Interviewer: The target is the FAD-binding FR-type domain of nitrate reductase [NADPH] from Fusarium oxysporum: KTWSKAILDKKTSISPDTKIFSFKLNHEAQKIGLPTGQHLMMRLRDPATREAIIRSYTPYSDGSDCGRLDILIKIYYDTPQRKGGVMTQALDALPIGHWVDFKGPTGKFVYH

The starting antibody Fv, numbered sequentially along each chain, is: VH: EVQLVESGGGLVQPGGSLRLSCAASGLTFEKYIMRWVRQAPGKGLEWVSLIFIKNVINYADSVKGRFIISRHNSKNILYLQMNSLRAEDTAVYFCARFRVTRGLDVWGQGTAVTVSA VL: DIQLTQSPSFLSASVGDRVTITCRASQGIYNDLAWYQQKPGRAPKLLIYAASKLQSGVPSRFSGSGSGTVFTLTISSLQPEDFATYYCQQDLDPPFTFGQGTKLEIK

Modelled complex:
């Protein structure tokens, strides 16, 4: 399977450390056919180190999806006692309109 | 048809407790962000709390530490446990379904809570 | 916190009038704004979502526009059943604040 691009469209805050990240998918006819509990791989570059960061996330769907990928992400912030999550802080810093790479469990999306 | 019905409101003294329920039909609670919104008499709407999957919960600062939102997914019931009630908590309490990018598209009719000495 | 300020707070208009209600956000909220109608003694009803998209079942005389910090709700030809209070709400960041409301009275 190959990496596809998704453009960050919106960050919706749910709690102090948890957000829904909404991405626009390539070719609006694509969708994720994911039952509850399946995951996809997301990749982006760490802005500080330029190394690839790859992590698994489970998509969320509320039945309003039309070419959209929503992911619930807990952001692990740095504290004085420990380093936080490299991916989640990088994703939280990513500007709207920028993209990430993703790779689905089937590698395929169908728009409804 | 999706329906939300609140219950459990009533008259309670300051410092008291009350538990609100919101029964849902026609939807699967665990798939949605559920919210409580309240409206004091003659006043506007105020977000109170939300619950989403897997312990993702948030509260307005005015109720944090006193109110506990929860849900029973197999019964399709949303709860709001209200403790240490104050006069300013007097309001009609609505439960509502939130859909990402769509807002609060389904509301219950509300249940009234009066906090009075 | 993101503050939403509606104008006007009160509006009196006649059937057939074009009515415009404005919601101003204290910071940019993209298009994460919804409009609700509430009639006395009833629950709010979603009218407009994503700033400009009409909710299913809502009459086409209702429309929304705006992005960023300034948003409008327009009723193109006021009907007697439109007597209500209208609220905007942002859904970008908690607390998910509502505007203070605009009460629309029919002359």
């Amino acid at each position: 399977k190959t990496w596809s691009k998704a453009i960050l469209d919106k960050k919706t805050s749910i709690s102090p450390d948890t957000k829904i990240f909404s991405f626009k998918l390539n070719h609006e006819a694509q969708k994720i056919g994911l039952p509850t509990g399946q995951h996809l791989m997301m990749r982006l570059r760490d802005p500080a180190t330029r190394e690839a960061i790859i992590r698994s996330y489970t998509p969320y769907s509320d039945g309003s999806d039309c070419g959209r990928l929503d992911i619930l992400i807990k952001i692990y912030y740095d504290t004085p006692q420990r380093k936080g999550g490299v991916m989640t802080q990088a994703l939280d810093a990513l500007p709207i309109g920028h993209w990430v790479d993703f790779k689905g469990p089937t590698g395929k999306f169908v728009y409804h | 048809e999706v329906q939300l019905v609140e219950s459990g409101g009533g008259l309670v003294q300051p410092g008291g407790s009350l538990r609100l329920s919101c029964a849902a039909s026609g939807l699967t609670f665990e798939k949605y962000i559920m919210r409580w919104v309240r409206q004091a008499p003659g006043k506007g709407l105020e977000w109170v709390s939300l619950i989403f999957i897997k312990n993702v919960i948030n509260y307005a600062d005015s109720v944090k530490g006193r109110f506990i939102i929860s849900r029973h997914n197999s019964k399709n019931i949303l709860y709001l446990q209200m403790n240490s009630l104050r006069a300013e908590d007097t309001a009609v309490y609505f439960c509502a379904r939130f859909r990402v990018t769509r807002g609060l598209d389904v509301w219950g009719q509300g249940t009234a809570v009066t906090v009075s000495a | 916190d993101i503050q939403l300020t509606q104008s006007p707070s009160f509006l009196s208009a006649s059937v057939g009038d074009r009515v415009t209600i404005t919601c101003r956000a204290s910071q940019g909220i993209y298009n994460d704004l919804a409009w609700y109608q509430q009639k006395p003694g009833r629950a709010p009803k979603l009218l407009i979502y994503a700033a400009s998209k009409l909710q299913s079942g809502v009459p086409s005389r209702f429309s929304g526009s705006g992005s960023g910090t300034v948003f409008t709700l327009t009723i193109s030809s006021l009907q007697p059943e439109d007597f209500a209070t209208y609220y905007c709400q942002q859904d970008l960041d908690p607390p998910f604040t509502f505007g203070q409301g605009t009460k629309l009275e029919i002359k």

Designer: However plausible, these structures and binding effects are computed, not measured.

Interviewer: Is heavy p.Arg102Asn + light p.Pro94Leu going to bind worse than the start?

Designer: Yes, it is predicted to bind worse, so the start remains the current lead. Heavy Arg102 rests against target Ser64, and light Pro94 against target Ser13. The variant cannot be placed reliably, so its contacts offer no explanation.

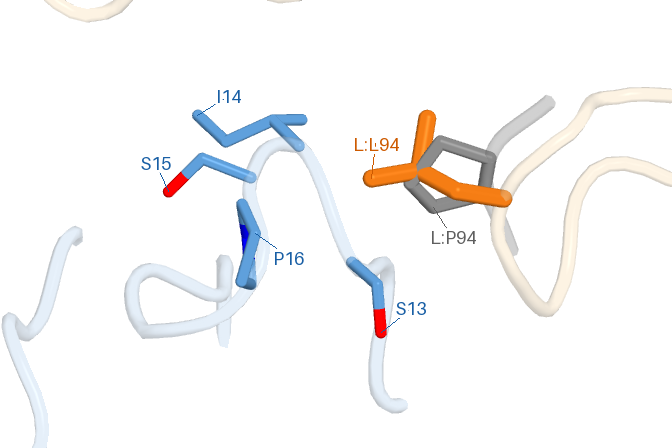
Light p.Pro94Leu beside target Ser13 to Pro16, with the old side chain gray, the new orange and the target blue. Only one of the repeated predictions is pictured each time, with dashes for its possible hydrogen bonds; a bond that most other predictions lack is treated as absent in the text.

Interviewer: Does heavy p.Phe98Trp + light p.Asp32Gln + light p.Pro94Val improve binding, or is it a liability?

Designer: It improves predicted binding and becomes the current lead. Heavy Phe98 has no stable contact, whereas the larger tryptophan reaches target Thr12, Ile14 and Ile20. Light Gln32 trades a salt bridge with target Lys10 for hydrogen bonds to target Thr12 and the Lys11 backbone. Light Val94, which has the amide hydrogen that proline lacks, pairs backbone to backbone with target Ser13. Together they probably fit this strand better, though their shares cannot be separated.

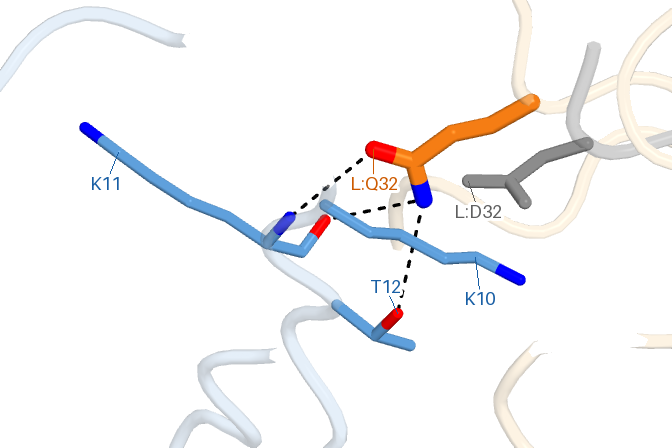
Light p.Asp32Gln with target Lys10, Lys11 and Thr12.

Interviewer: Heavy p.Lys31Met + heavy p.Arg99Val + heavy p.Arg102Lys + light p.Tyr30Lys: good idea or bad?

Designer: Bad idea; predicted binding drops sharply, and no dependable pose emerges. In the current lead, heavy Arg99 forms salt bridges with target Asp62 and Asp65. Valine cannot serve that acidic patch, a possible cause among four replacements.

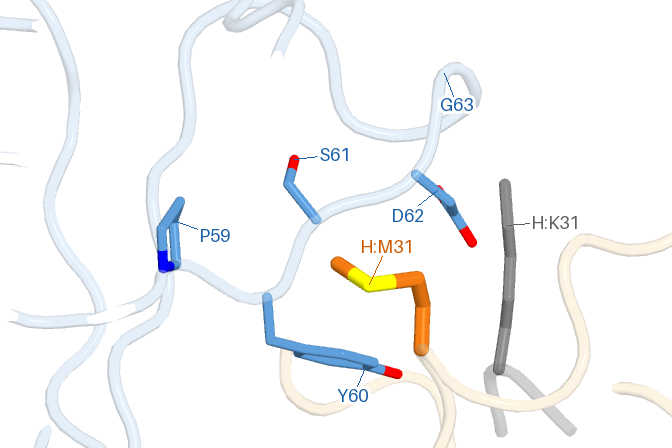
Heavy p.Lys31Met with target Pro59 to Gly63.

Interviewer: Judge heavy p.Tyr32Leu: does binding drop?

Designer: No, it climbs in the prediction, making this the current lead. The tyrosine lies against target Asp62, while leucine only grazes target Tyr60. Elsewhere, heavy Phe52 gains target Ile20 and heavy Ile53 gains target Leu72, though other contacts go. Any benefit may come from neighbours settling differently.

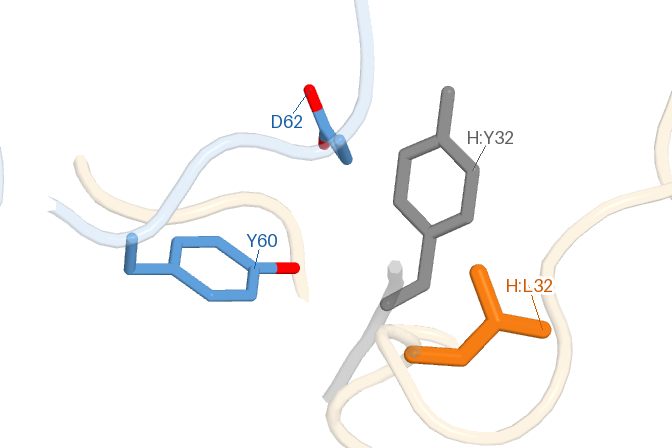
Heavy p.Tyr32Leu with target Tyr60 and Asp62.

Interviewer: Does heavy p.Asn58Ser + light p.Leu92Lys weaken or strengthen the grip?

Designer: It strengthens the modelled grip, and both replacements carry forward. Heavy Ser58 keeps the hydrogen bond to target Ile14's backbone, and light Lys92 keeps the backbone pairing with target Ser13. Light Asp93 gains a hydrogen bond to that serine, which may help; the replaced residues' own contacts explain little.

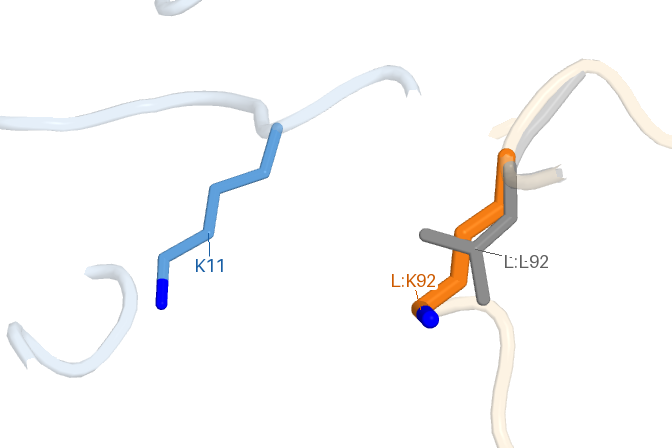
Light p.Leu92Lys with target Lys11.

Interviewer: Is light p.Phe96Tyr going to bind worse?

Designer: No, about equally by prediction, so the current lead stays. Phenylalanine sits against target Thr12 and Ile14; tyrosine instead hydrogen-bonds to target Ser13's backbone. Light Val94 loses its own bond to that backbone, so gain and loss may cancel.

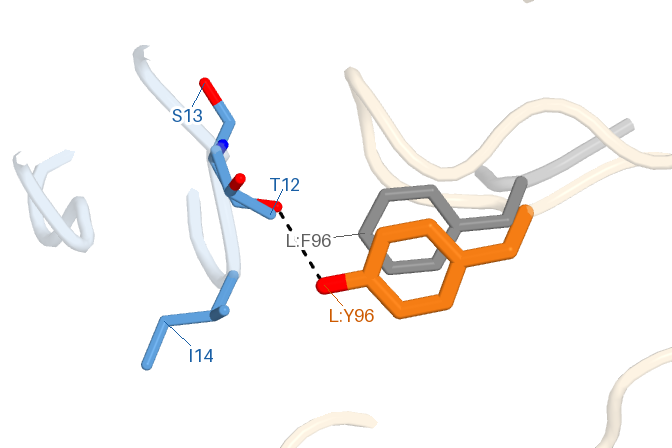
Light p.Phe96Tyr with target Thr12, Ser13 and Ile14.

Interviewer: Does heavy p.Val56Ile + light p.Gln32Asp + light p.Phe96Tyr improve binding, or is it a liability?

Designer: It's a predicted liability. Heavy Ile56 keeps target Ile14 and swaps target Thr18 for Leu72. Light Asp32 regains the salt bridge to target Lys10 but gives up both of glutamine's hydrogen bonds. Since the tyrosine alone is neutral, I suspect those lost bonds, without excluding the isoleucine.

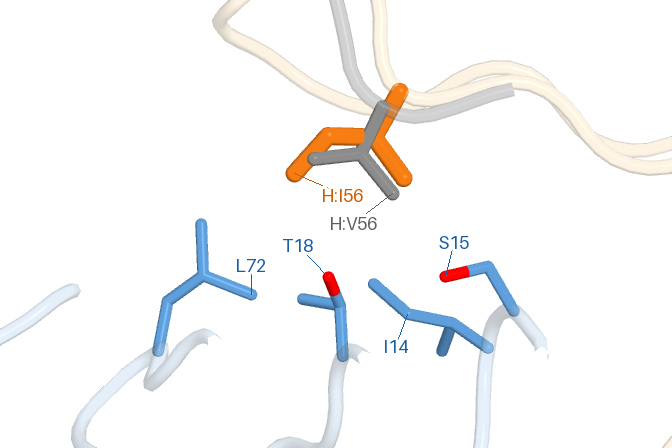
Heavy p.Val56Ile with target Ile14, Ser15, Thr18 and Leu72.

Interviewer: Heavy p.Trp98Phe + light p.Gln32Asp + light p.Val94Pro: good idea or bad?

Designer: Bad idea; computed binding falls steeply. Restoring these starting residues costs heavy 98 its reach to target Ile20, light 32 its hydrogen bonds to target Lys11 and Thr12, and light 94 its backbone pairing with target Ser13. That supports the value of tryptophan, glutamine and valine as a set.

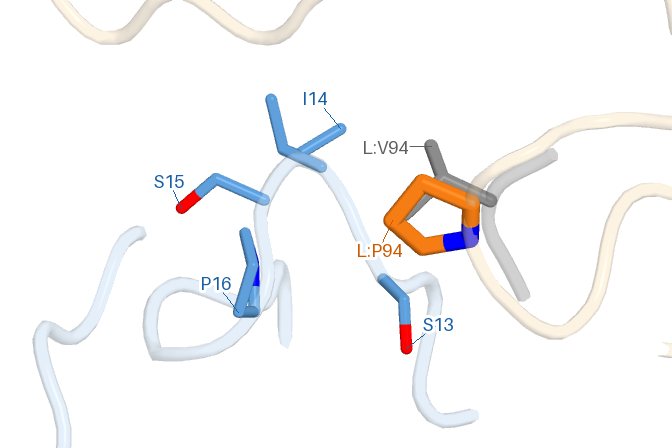
Light p.Val94Pro with target Ser13 to Pro16.

Interviewer: Judge heavy p.Ile33Val: does binding drop?

Designer: No, it is expected to hold steady, and the current lead keeps isoleucine. Either side chain only brushes target Tyr60, so removing one carbon probably costs little.

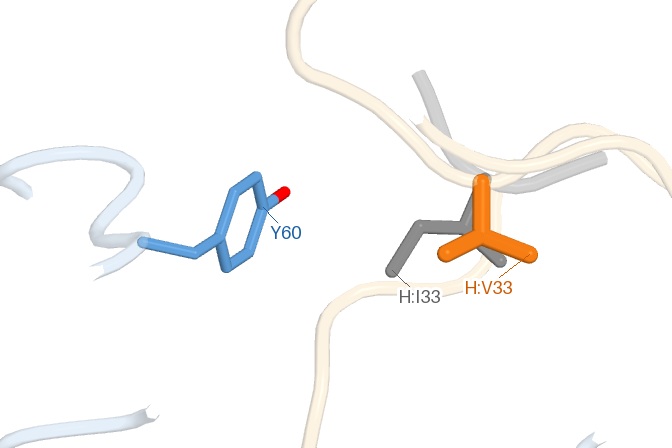
Heavy p.Ile33Val with target Tyr60.

Interviewer: Does heavy p.Ser58Ile + light p.Lys92Gln weaken or strengthen the grip?

Designer: It greatly weakens the predicted grip. Light Gln92 preserves the backbone pairing with target Ser13. Heavy Ile58 touches target Ile14 but has no hydroxyl to bond with its backbone, and heavy Ile53 and Val56 lose packing. That points toward heavy 58, although the lysine's charge disappears too.

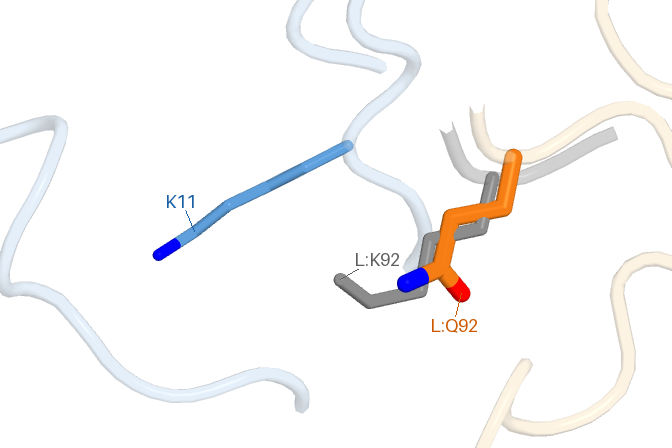
Light p.Lys92Gln with target Lys11.

Interviewer: Is heavy p.Leu32Tyr + heavy p.Ser58Thr + heavy p.Arg102Thr + light p.Tyr30Arg going to bind worse?

Designer: No, better by prediction, and it becomes the current lead. Heavy Arg102 sits near target Arg68, so neutral threonine, with no lasting contact, may relieve repulsion. Heavy Thr58 retains the bond to target Ile14's backbone, and light Arg30 lies against target Ile96 as tyrosine does. Heavy Tyr32 returns to target Asp62, but leucine wins their isolated comparison, so its return need not contribute.

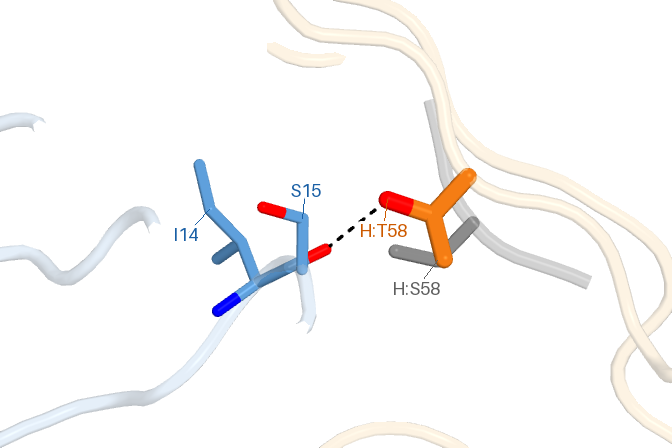
Heavy p.Ser58Thr with target Ile14 and Ser15.

Interviewer: Does heavy p.Lys31Arg + heavy p.Leu50Val + heavy p.Phe52Tyr + heavy p.Arg99Pro improve binding, or is it a liability?

Designer: It's a severe predicted liability, with no trustworthy placement. In the current lead, heavy Arg99 hydrogen-bonds to the backbone of target Asp62 and Gly63; proline cannot donate such bonds and may bend the loop. The packing of heavy Leu50 on target Ile14, and heavy Phe52 on target Tyr60 and Leu72, could also suffer.

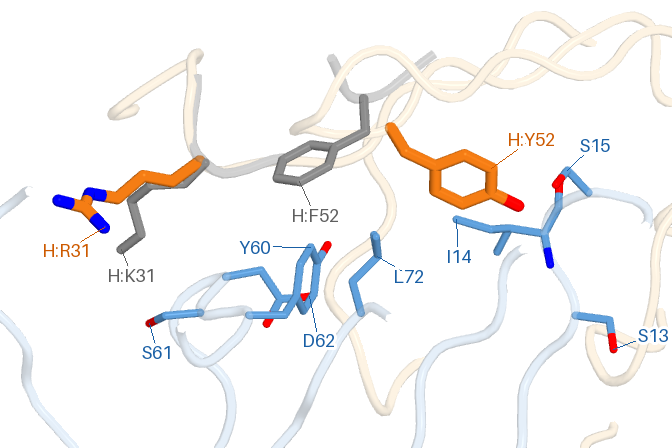
Heavy p.Phe52Tyr + heavy p.Lys31Arg, overlaid on the current lead's pose, with target Ile14, Tyr60, Asp62 and Leu72.

Interviewer: Heavy p.Phe52Ile + light p.Asp91Leu + light p.Asp93Asn: good idea or bad?

Designer: Bad idea; modelled binding drops. Heavy Ile52 keeps target Leu72 but leaves target Tyr60 for Ile14, which heavy Val56 stops touching. Both light replacements preserve their contacts, so the missing aromatic ring is a reasonable suspect, though two negative charges also go.

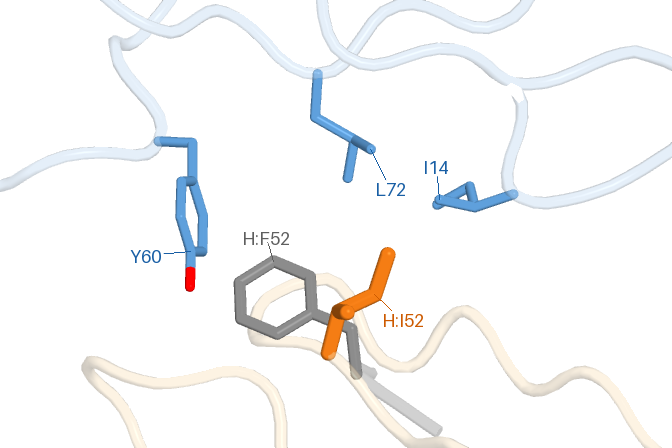
Heavy p.Phe52Ile with target Ile14, Tyr60 and Leu72.

Interviewer: Judge heavy p.Leu50Glu + light p.Asp91Arg: does binding drop?

Designer: Yes, predicted binding plunges, and the pose is uncertain. Heavy Leu50 meets target Ile14, while light Asp91 skims target Thr12. Putting a charge against isoleucine is probably costly, and the long arginine may not fit either.

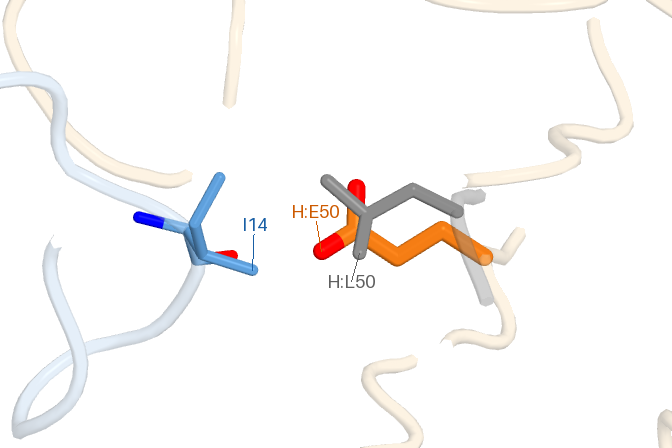
Heavy p.Leu50Glu with target Ile14.

Interviewer: Does heavy p.Lys31Arg + light p.Arg30Leu + light p.Asp93Ile + light p.Val94Leu weaken or strengthen the grip?

Designer: It weakens the computed grip. Heavy Arg31 turns a glancing contact into a hydrogen bond with target Ser61's backbone, and light Leu30 still meets target Ile96. However, light 93 and 94 both lose their hydrogen bonds to target Ser13, which may outweigh that gain.

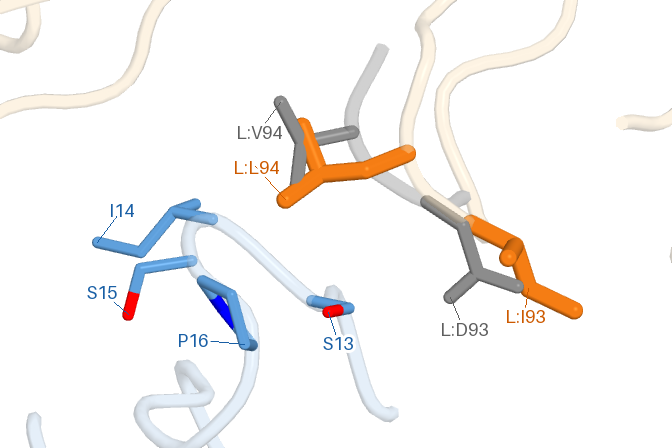
Light p.Val94Leu + light p.Asp93Ile with target Ser13 to Pro16.

Interviewer: Is heavy p.Tyr32Val + heavy p.Val56Pro + heavy p.Thr101Val + light p.Asp91Gly going to bind worse?

Designer: Yes, far worse in the prediction. Heavy Pro56 adds contact with target Thr18 and Leu72, but heavy Val32 loses target Asp62 and heavy Val101 loses target Ser64. Hydrogen bonds also vanish from heavy Thr58, heavy Val100 and light Gln32 to target Ile14, Lys10 and Lys11, respectively. Proline and glycine may reshape the loops holding that strand.

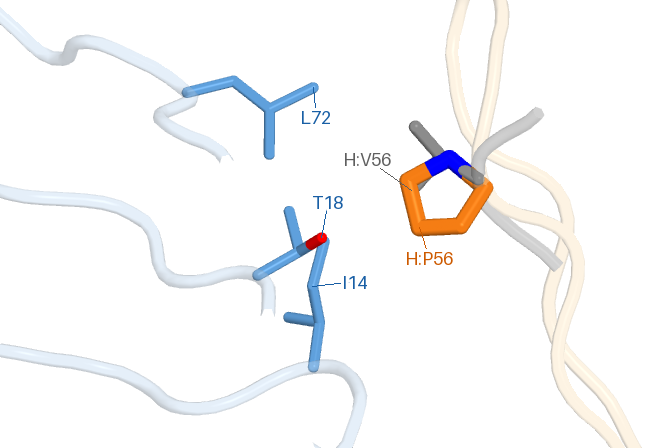
Heavy p.Val56Pro with target Ile14, Thr18 and Leu72.

Interviewer: Does light p.Gln32Glu + light p.Lys92Leu + light p.Val94Leu + light p.Phe96Tyr improve binding, or is it a liability?

Designer: It's expected to be a liability. Light Glu32 forms a salt bridge with target Lys10 but lacks glutamine's donor amide, and the bonds to target Lys11 and Thr12 disappear. Both leucines lose the backbone pairing with target Ser13. Light Tyr96 bonds to that backbone, apparently without making up the difference.

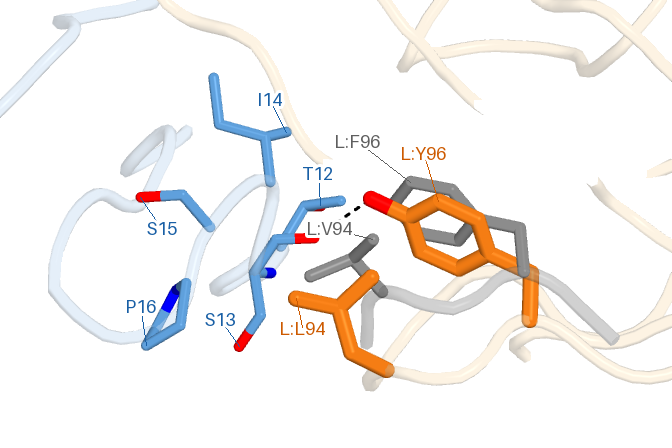
Light p.Val94Leu + light p.Phe96Tyr with target Thr12 to Pro16.

Interviewer: Which design is best overall?

Designer: The current lead, with a confidently modelled interface and far better predicted binding than the start. It carries heavy p.Asn58Thr + heavy p.Phe98Trp + heavy p.Arg102Thr + light p.Tyr30Arg + light p.Asp32Gln + light p.Leu92Lys + light p.Pro94Val.

Its sequence is: VH: EVQLVESGGGLVQPGGSLRLSCAASGLTFEKYIMRWVRQAPGKGLEWVSLIFIKNVITYADSVKGRFIISRHNSKNILYLQMNSLRAEDTAVYFCARWRVTTGLDVWGQGTAVTVSA VL: DIQLTQSPSFLSASVGDRVTITCRASQGIRNQLAWYQQKPGRAPKLLIYAASKLQSGVPSRFSGSGSGTVFTLTISSLQPEDFATYYCQQDKDVPFTFGQGTKLEIK

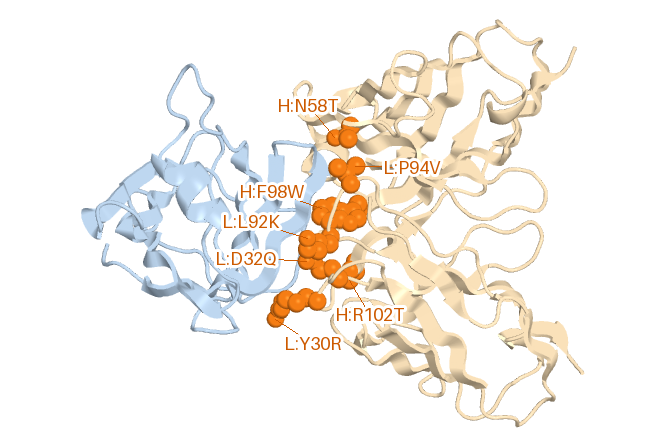
The final complex, target pale blue and binder pale orange, with side chains that differ from the start as orange spheres.

Interviewer: What does this target want from a binder?

Designer: The predictions favor hydrogen bonds along the target strand from Lys10 to Ser15: glutamine at light 32, backbone pairing from light Lys92 and Val94, a polar residue at light 93, and a small hydroxyl side chain at heavy 58. They favor nonpolar cover alongside, with heavy Trp98 on target Thr12 and Ile20, heavy Leu50, heavy Val56 and light Phe96 around target Ile14, and heavy Phe52 on target Tyr60 and Leu72. Arginine appears to suit heavy 99, beside target Asp62, more than heavy 102, near target Arg68.

They disfavor variants with an acid at light 32 or heavy 50, proline or leucine at light 94, isoleucine at heavy 58, or proline at heavy 56 or 99. Most of these preferences come from combined replacements, so each is less certain than the overall pattern.